# A nanobody against an Archangiaceae serine/threonine protein kinase

Target, a serine/threonine protein kinase from Archangiaceae (possibly a single domain): MVLSVLVSLLVVTAPSGDGWNTYANSRYGYSVAVPAGLQGQGESGNGDGQEFQDSTGKAVLKVWASPVVELDGTPESKTDLAWNRKAAVERWRKQKVRITYQPKGKGWWVLSGEDSQGRVLYLKQLEKEGVVYGFEWSHPKGAKAWQDATARIARDFKLP

Starting nanobody, numbered sequentially along the chain: QVQLVESGGGLVQAGGSLRLSCAASGSISSKDITGWYRQAPGKQRELVATIDSHDVTHYADSVKGRFTISRDNAKNTVYLQMNSLKPEDTAVYYCRHIHFSVHSPSVYWGQGTQVTVSS

Here is the predicted structure of the unmutated complex.
Amino acid sequence: MVLSVLVSLLVVTAPSGDGWNTYANSRYGYSVAVPAGLQGQGESGNGDGQEFQDSTGKAVLKVWASPVVELDGTPESKTDLAWNRKAAVERWRKQKVRITYQPKGKGWWVLSGEDSQGRVLYLKQLEKEGVVYGFEWSHPKGAKAWQDATARIARDFKLP
Amino acid sequence: QVQLVESGGGLVQAGGSLRLSCAASGSISSKDITGWYRQAPGKQRELVATIDSHDVTHYADSVKGRFTISRDNAKNTVYLQMNSLKPEDTAVYYCRHIHFSVHSPSVYWGQGTQVTVSS
């Protein structure tokens, strides 16, 4: 039996010299730096974003955008930055992710955490002109291959 | 991707009834939210009714007591029962479907169905 590894072409404009790539989302106009060795898993059906994984599946970058809308016509149901943060905190609670760092500022917030499987997670969201943009980066704690990757992803996450 | 099929619009005399349907297919879940909006000529689009995944409903004041939103999860269909129709209910009615993925909502709109209430 032959075990075949499918090598998917990354949807990128140009690779960098250190093996990193760029994912540019045509629907929402954002772009994100993709760490070397990660392969795209296919853009979502509605074009909001994509998940990227390394060969082990333990280093994962998810990136997306969504519009701000009122779910039920009340201001309290508006899916703005604060609503999204509340949803993310609840999602991480259900996943047993312990929050370790949670800064916020005008138009953005970050959650950092550790899960029960020894992974660290970094989630950032920003709001601009009625759209919430985000990425979630996770990898094994202490993995040398991913040292400094978080800072580069966050630095190179560009909104339109 | 969510595909929406709207039906049930038409011409009706004041005091009559119509039932609109919005059938969703594709990447949907029982946690999605559906609502009906309407737009009359020269007016802004306005909320009519919403129903969430726990069957909690909201209605615009102008339709409370006359319109009922409901859901059939087996058919992935949301209905708007419109009773005691008035000429001011004349509008294009749009289904809005919100799909919740892992991270955030995605918003879909139907093409609209005309409701005309004659006096």
């Amino acid at each position: 039996m032959v075990l075949s590894v499918l090598v998917s072409l990354l949807v990128v404009t140009a690779p960098s010299g250190d093996g990193w790539n760029t994912y540019a989302n045509s629907r929402y106009g954002y772009s994100v730096a993709v760490p070397a060795g990660l392969q795209g898993q296919g853009e979502s059906g509605n074009g909001d974003g994509q998940e990227f994984q390394d060969s082990t599946g333990k280093a994962v970058l998810k990136v997306w955008a969504s519009p701000v809308v009122e779910l039920d016509g009340t201001p309290e149901s508006k899916t703005d930055l604060a609503w999204n943060r509340k949803a993310a905190v609840e999602r991480w609670r259900k996943q047993k992710v312990r929050i370790t760092y949670q800064p916020k500022g005008k138009g953005w917030w970050v959650l950092s955490g550790e899960d029960s499987q020894g992974r660290v997670l970094y989630l950032k969201q920003l709001e601009k002109e009625g759209v919430v943009y985000g990425f979630e980066w996770s990898h094994p704690k202490g993995a040398k291959a991913w040292q400094d990757a978080t800072a580069r992803i966050a630095r190179d996450f560009k909104l339109p | 991707q969510v595909q929406l099929v709207e039906s049930g619009g038409g011409l009706v005399q004041a005091g009559g009834s119509l039932r609109l349907s919005c059938a969703a297919s594709g990447s949907i879940s029982s946690k999605d939210i559906t609502g009906w909006y309407r737009q009359a000529p020269g007016k802004q689009r306005e909320l009519v009714a919403t129903i969430d995944s726990h069957d909690v409903t909201h209605y615009a004041d102008s339709v409370k007591g006359r319109f009922t939103i409901s859901r059939d999860n087996a058919k992935n269909t949301v209905y708007l029962q419109m009773n005691s129709l008035k000429p001011e209910d004349t509008a294009v009615y749009y289904c809005r479907h919100i799909h919740f993925s892992v991270h955030s909502p995605s918003v879909y709109w139907g093409q609209g169905t005309q409701v005309t209430v004659s006096s």

Every structure and outcome here is computed, and none comes from a binding experiment.

## CDR3 and the target's strand and loop residues

Trial 1 makes the substitution Pro105Val in the binder's CDR3, for a large predicted gain. Proline rests against target Thr79 and Trp83. Valine keeps Thr79, exchanges Trp83 for Val69 and forms a backbone hydrogen bond to the target's strand residue Ser66, while binder His103 loses touch with target Lys62. Proline lacks a backbone NH, so replacing it plausibly lets the loop pair with the strand. This variant becomes the parent, the design on which further substitutions are made.

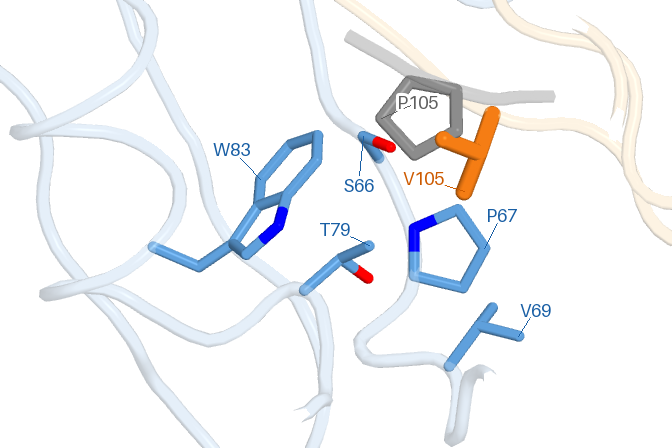
Pro105Val beside target Ser66, Val69, Thr79 and Trp83, with the old side chain gray, the new one orange and target residues blue. Dashes in these pictures mark polar contacts in a single prediction; some don't hold up in repeat predictions, and the text doesn't count them.

Trial 2, Arg96Asn + Ile98Val in CDR3, is predicted to bind much more weakly. In the parent, Arg96 hydrogen-bonds to the backbone of target Glu70 and Leu71, and Ile98 lies against Val69 and Leu71. The variant cannot be placed reliably on the target. Both replacements are shorter and may fail to reach this target loop. The parent stays.

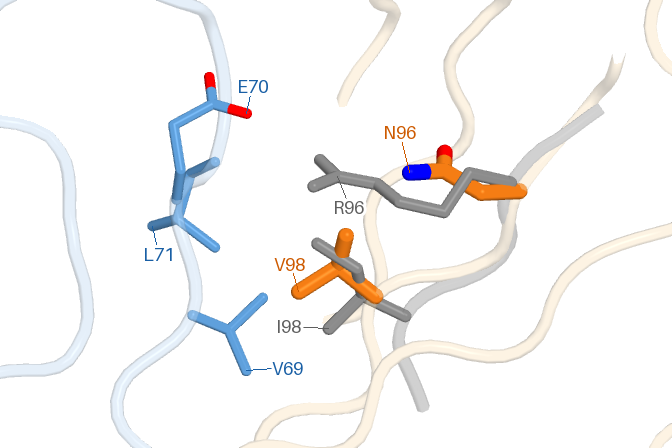
Arg96Asn + Ile98Val overlaid on the parent's pose, with target Val69, Glu70 and Leu71.

## Around target Trp64

Trial 3 combines His54Asp + Asp55Gly + His58Asn in CDR2 with His103Tyr in CDR3, and predicted affinity is essentially unchanged. Positions 54 and 55 make no lasting contact before or after. Asn58 bonds to the backbone of target Asp72 but loses histidine's packing against that residue. His103 touches only target Trp64, whereas tyrosine also reaches Arg91 and hydrogen-bonds to Lys62 and Glu136. Gains and losses may cancel, and nothing is carried forward.

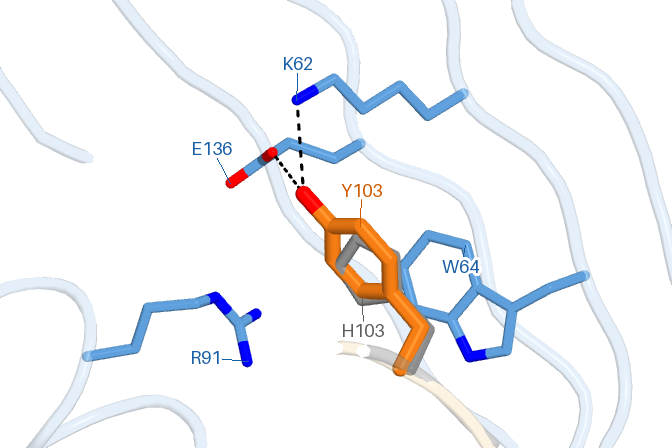
His103Tyr with target Lys62, Trp64, Arg91 and Glu136.

In trial 4, His103Tyr + Ser104Thr is predicted to bind better. Tyrosine again spreads across target Lys62, Trp64 and Arg91, with a hydrogen bond to Lys62. Threonine retains serine's hydrogen bond to target Asp48 and its contact with Ser66, and adds packing against Asp48 and Trp64. Each seems to fill more space while keeping a polar group, although their shares cannot be separated. Both enter the parent.

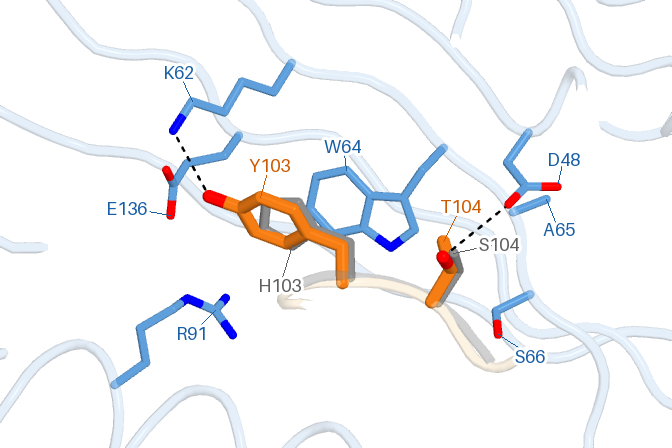
His103Tyr + Ser104Thr with target Asp48, Lys62, Trp64, Ser66 and Arg91.

Trial 5, Tyr103Trp + Thr104His, brings a large predicted loss. Tryptophan covers the same target residues, plus Glu136, but forms no hydrogen bond to Lys62. Histidine still bonds to target Asp48, though it packs there less. Next door, binder Val105 loses its backbone bond to target Ser66, which suggests that the bulkier pair displaces the loop. Neither is kept.

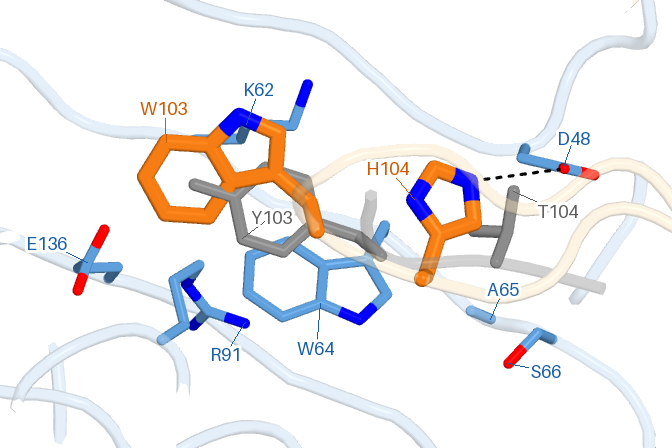
Tyr103Trp + Thr104His with target Asp48, Lys62, Trp64, Ser66 and Glu136.

## CDR1, CDR2 and the neighboring CDR3 contacts

Trial 6, Ser29Leu + Ile98Val + Phe100Ile + Val102Thr, leaves predicted binding about level. Position 29 in CDR1 stays clear of the target. Val98 and Ile100 both hold on to target Leu71, giving up Val69 and Trp83 respectively. Thr102 packs and forms a backbone bond with the target's helix residue Arg91, which valine only grazes. Since valine is tolerated at 98 here, Arg96Asn is the likelier cause of the loss in trial 2. The parent is retained.

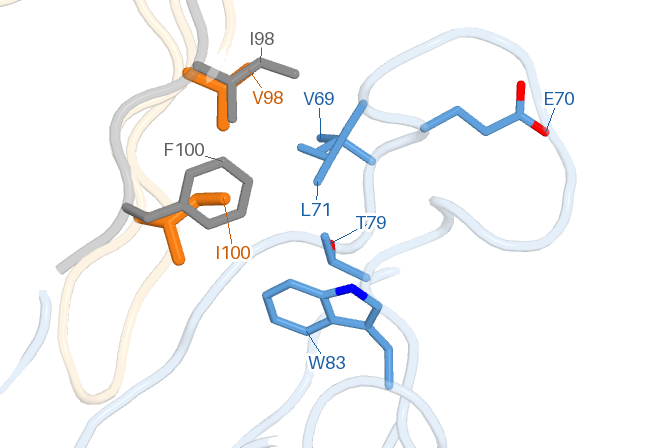
Phe100Ile and Ile98Val with target Val69, Leu71 and Trp83.

With Lys31Asp in CDR1, trial 7 shows no appreciable change in predicted affinity. Neither side chain engages the target consistently, which probably explains why reversing the charge matters so little. Elsewhere, target Glu70 gains a hydrogen bond from binder Tyr37 and a salt bridge with binder Arg96, without evident benefit. The substitution is not adopted.

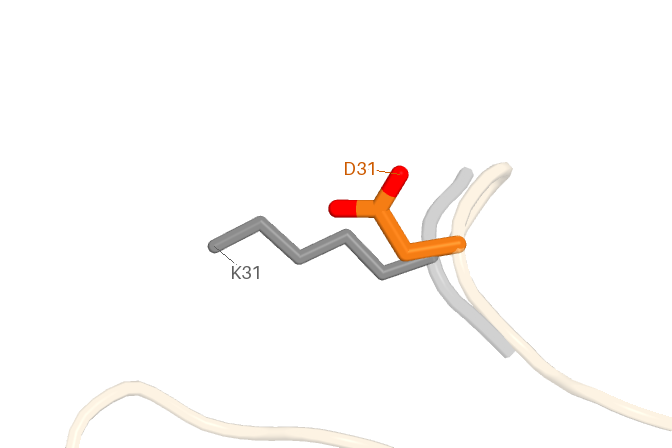
Lys31Asp, with no target residue near enough to draw.

Trial 8 introduces Thr50Leu + His58Asn + Ile98Lys + Tyr103Asp, and predicted affinity decreases sharply. No dependable binding geometry emerges, so only the parent's contacts offer clues. There, CDR2 residues Thr50 and His58 meet target Asp72. Lys98 would bring a charge to the nonpolar target pair Val69 and Leu71, and Asp103 would replace an aromatic ring with a negative charge near target Glu136. Any of these changes could contribute, and all are discarded.

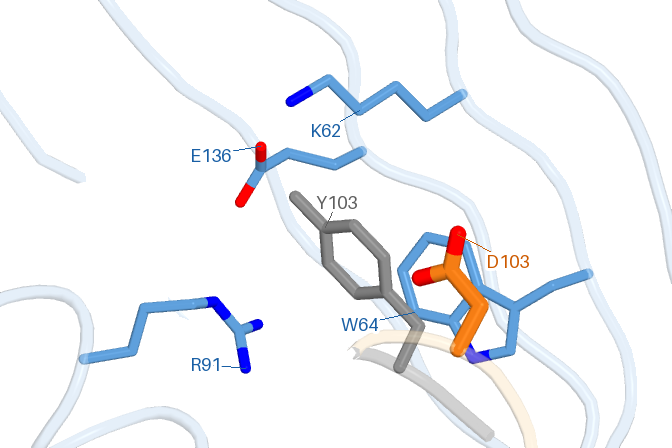
Tyr103Asp overlaid on the parent's pose, with target Lys62, Trp64, Arg91 and Glu136.

Trial 9, Thr50Tyr + Val105Gln, is predicted to bind far worse. Again the modelled placement is uncertain. Tyrosine may be too large where threonine meets target Asp72, and the long, polar glutamine may fit poorly where valine sits against target Val69 and Thr79. The parent stands.

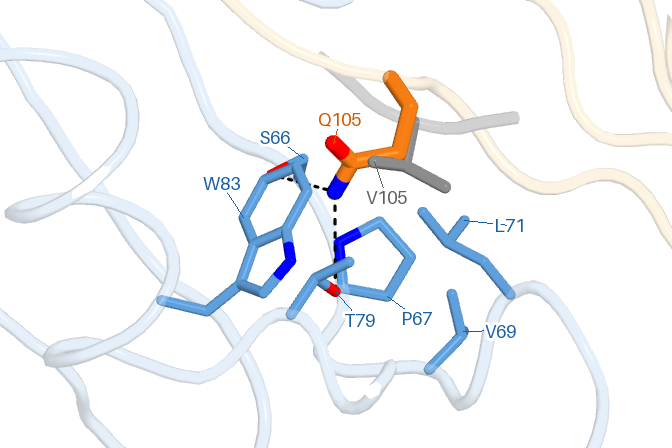
Val105Gln with target Ser66, Val69 and Thr79.

## CDR3 from position 96 to 107

Trial 10, Asp32Asn + His99Asn + Phe100Ile + Ser106His, is predicted to bind more tightly. Positions 32 and 99 have no persistent target partner in either form, and Ile100 keeps target Leu71 while releasing Trp83. Ser106 hydrogen-bonds only to target Asn46. Histidine bonds to both Asn46 and Asp48 and also packs against Asn46. Binder Val105 shifts its packing from target Val69 and Thr79 to Pro67, still bonded to Ser66. A larger polar ring at 106 is a plausible source of the gain, but it is not tested alone. All four substitutions join the parent.

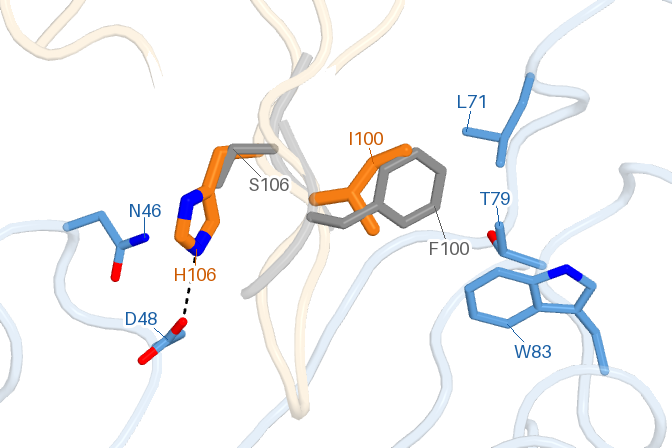
Phe100Ile and Ser106His with target Asn46, Asp48, Leu71 and Trp83.

For trial 11, Arg96Ser + Tyr103Arg + Thr104Pro + Val105Gly, the predicted loss is large. The binder docks differently. Ser96 has no stable partner, Arg103 merely brushes target Glu90, Pro104 lies against target Trp83, Lys86 and Ala87, and Gly105 skims Trp83. All four positions lose their former hydrogen bonds, and the new contacts apparently cannot compensate. The parent remains.

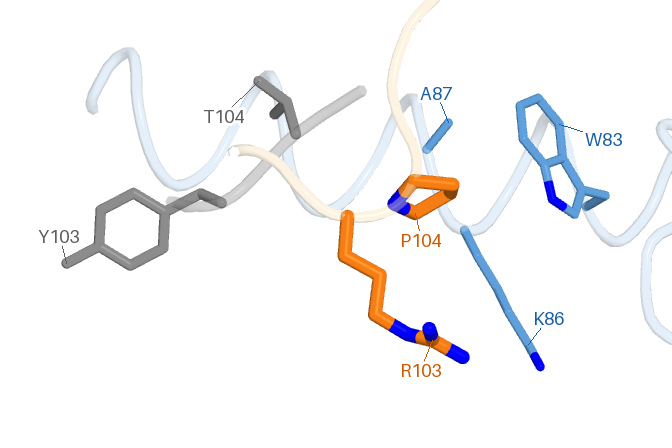
Thr104Pro and Tyr103Arg with target Trp83, Lys86 and Ala87, the parent overlaid on the new pose.

Trial 12 makes only Tyr103Ser, and predicted affinity decreases greatly. Serine touches target Trp64 and forms a backbone bond to it, but loses the packing against Lys62 and Arg91 and the hydrogen bonds that this parent's tyrosine makes to Lys62 and Glu136. This single substitution shows that a hydroxyl alone is not enough. The ring probably supplies both contact surface and the reach to position that hydroxyl. Tyr103 stays.

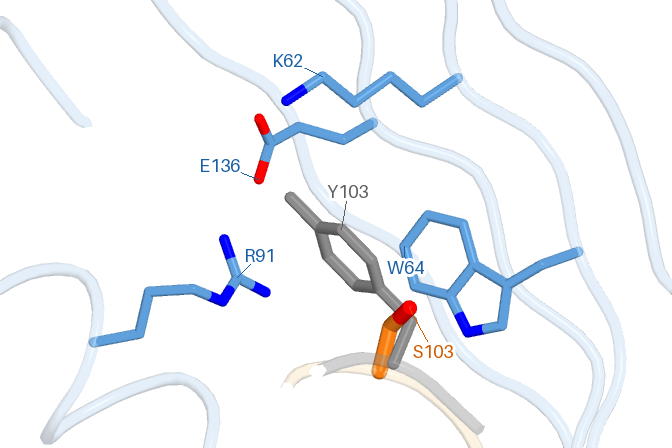
Tyr103Ser with target Lys62, Trp64, Arg91 and Glu136.

In trial 13, Thr50Ile + Arg96Leu + Val105Leu + Val107Pro is predicted to bind much worse. The complex has no trustworthy model. Leu96 cannot supply arginine's side-chain hydrogen bonds to the target backbone, and Ile50 removes a hydroxyl beside target Asp72. Leu105 and Pro107 might also disturb the binder's fit along target Ser66 and Pro67. None is carried forward.

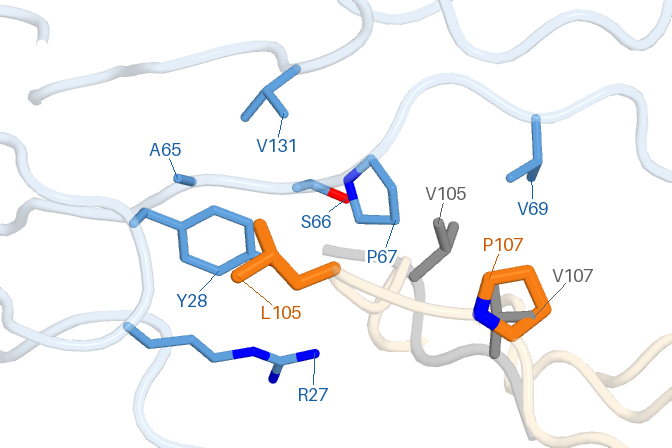
Val105Leu and Val107Pro overlaid on the parent's pose, with target Ser66, Pro67 and Val69.

Trial 14, Asp55Gly + Ile100Phe + Val105Pro + His106Ser, gives a large predicted loss. Position 55 remains out of contact, and Phe100 regains target Trp83. Pro105 touches target Thr79 but loses Pro67 and the backbone bond to Ser66. Ser106 gives up both of histidine's hydrogen bonds and only grazes target Asn46. The result mirrors trial 1, making proline a likely contributor, perhaps together with Ser106. The parent is unchanged.

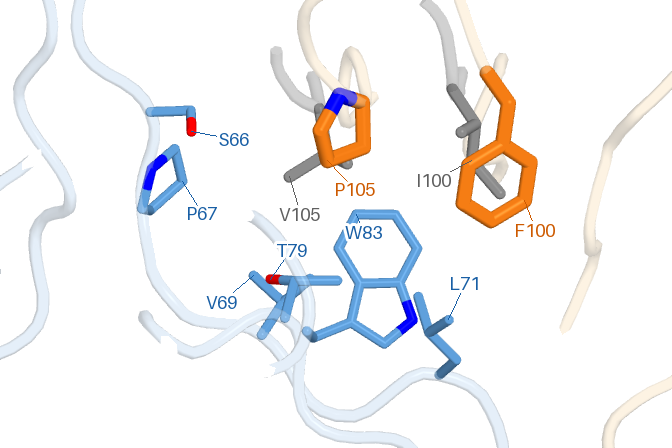
Val105Pro and Ile100Phe with target Ser66, Pro67, Leu71, Thr79 and Trp83.

Trial 15, Val107Leu, is predicted to bind about as well as the parent. Valine lightly touches target Pro67 and Val69, while the longer leucine settles against Val69. This extra nonpolar contact seems to add little, and it is not kept.

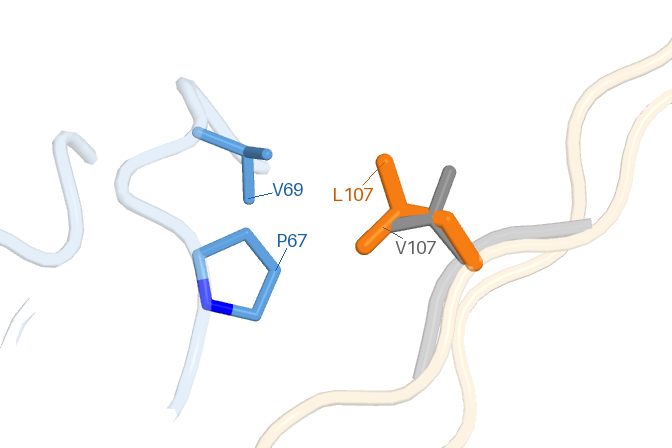
Val107Leu with target Pro67 and Val69.

## What the target asks of a binder

The best design is that of trial 10, which carries Asp32Asn + His99Asn + Phe100Ile + His103Tyr + Ser104Thr + Pro105Val + Ser106His. It is predicted to bind far more tightly than the starting nanobody, with a confidently modelled interface.

Final sequence: QVQLVESGGGLVQAGGSLRLSCAASGSISSKNITGWYRQAPGKQRELVATIDSHDVTHYADSVKGRFTISRDNAKNTVYLQMNSLKPEDTAVYYCRHINISVYTVHVYWGQGTQVTVSS

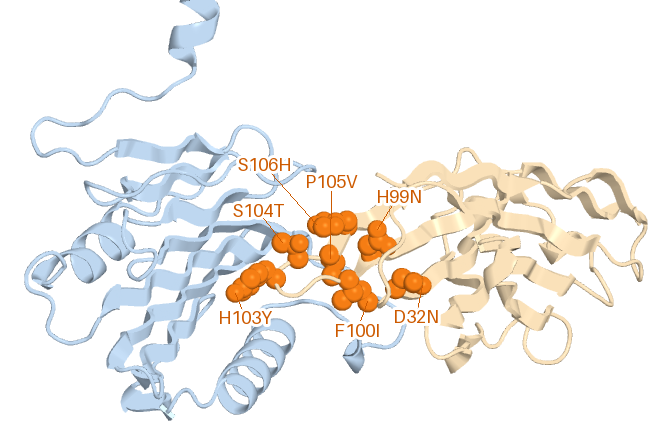
The whole final complex, with the target pale blue, the binder pale orange and side chains that differ from the start as orange spheres.

The predictions favor an interface centered on binder positions 103 to 106. Tyrosine at 103 covers target Trp64 and bonds to Lys62 and Glu136. A small hydroxyl-bearing residue at 104, preferably threonine, meets target Asp48. Valine at 105 allows the backbone bond to target Ser66, and histidine at 106 links target Asn46 and Asp48. The best evidence concerns 103 and 105, where single substitutions have large predicted effects.

At the target loop from Glu70 to Asp72, the predictions favor keeping binder Arg96 for backbone hydrogen bonds, nonpolar side chains at 98 and 100 against Leu71, and Thr50 beside Asp72. Changes at binder positions 31 and 107 offer little.

They argue against proline at 105, serine at 103 and the bulky Trp103 and His104 pair. Every variant that replaces Arg96 or Thr50 also shows a large predicted loss, though always alongside other substitutions.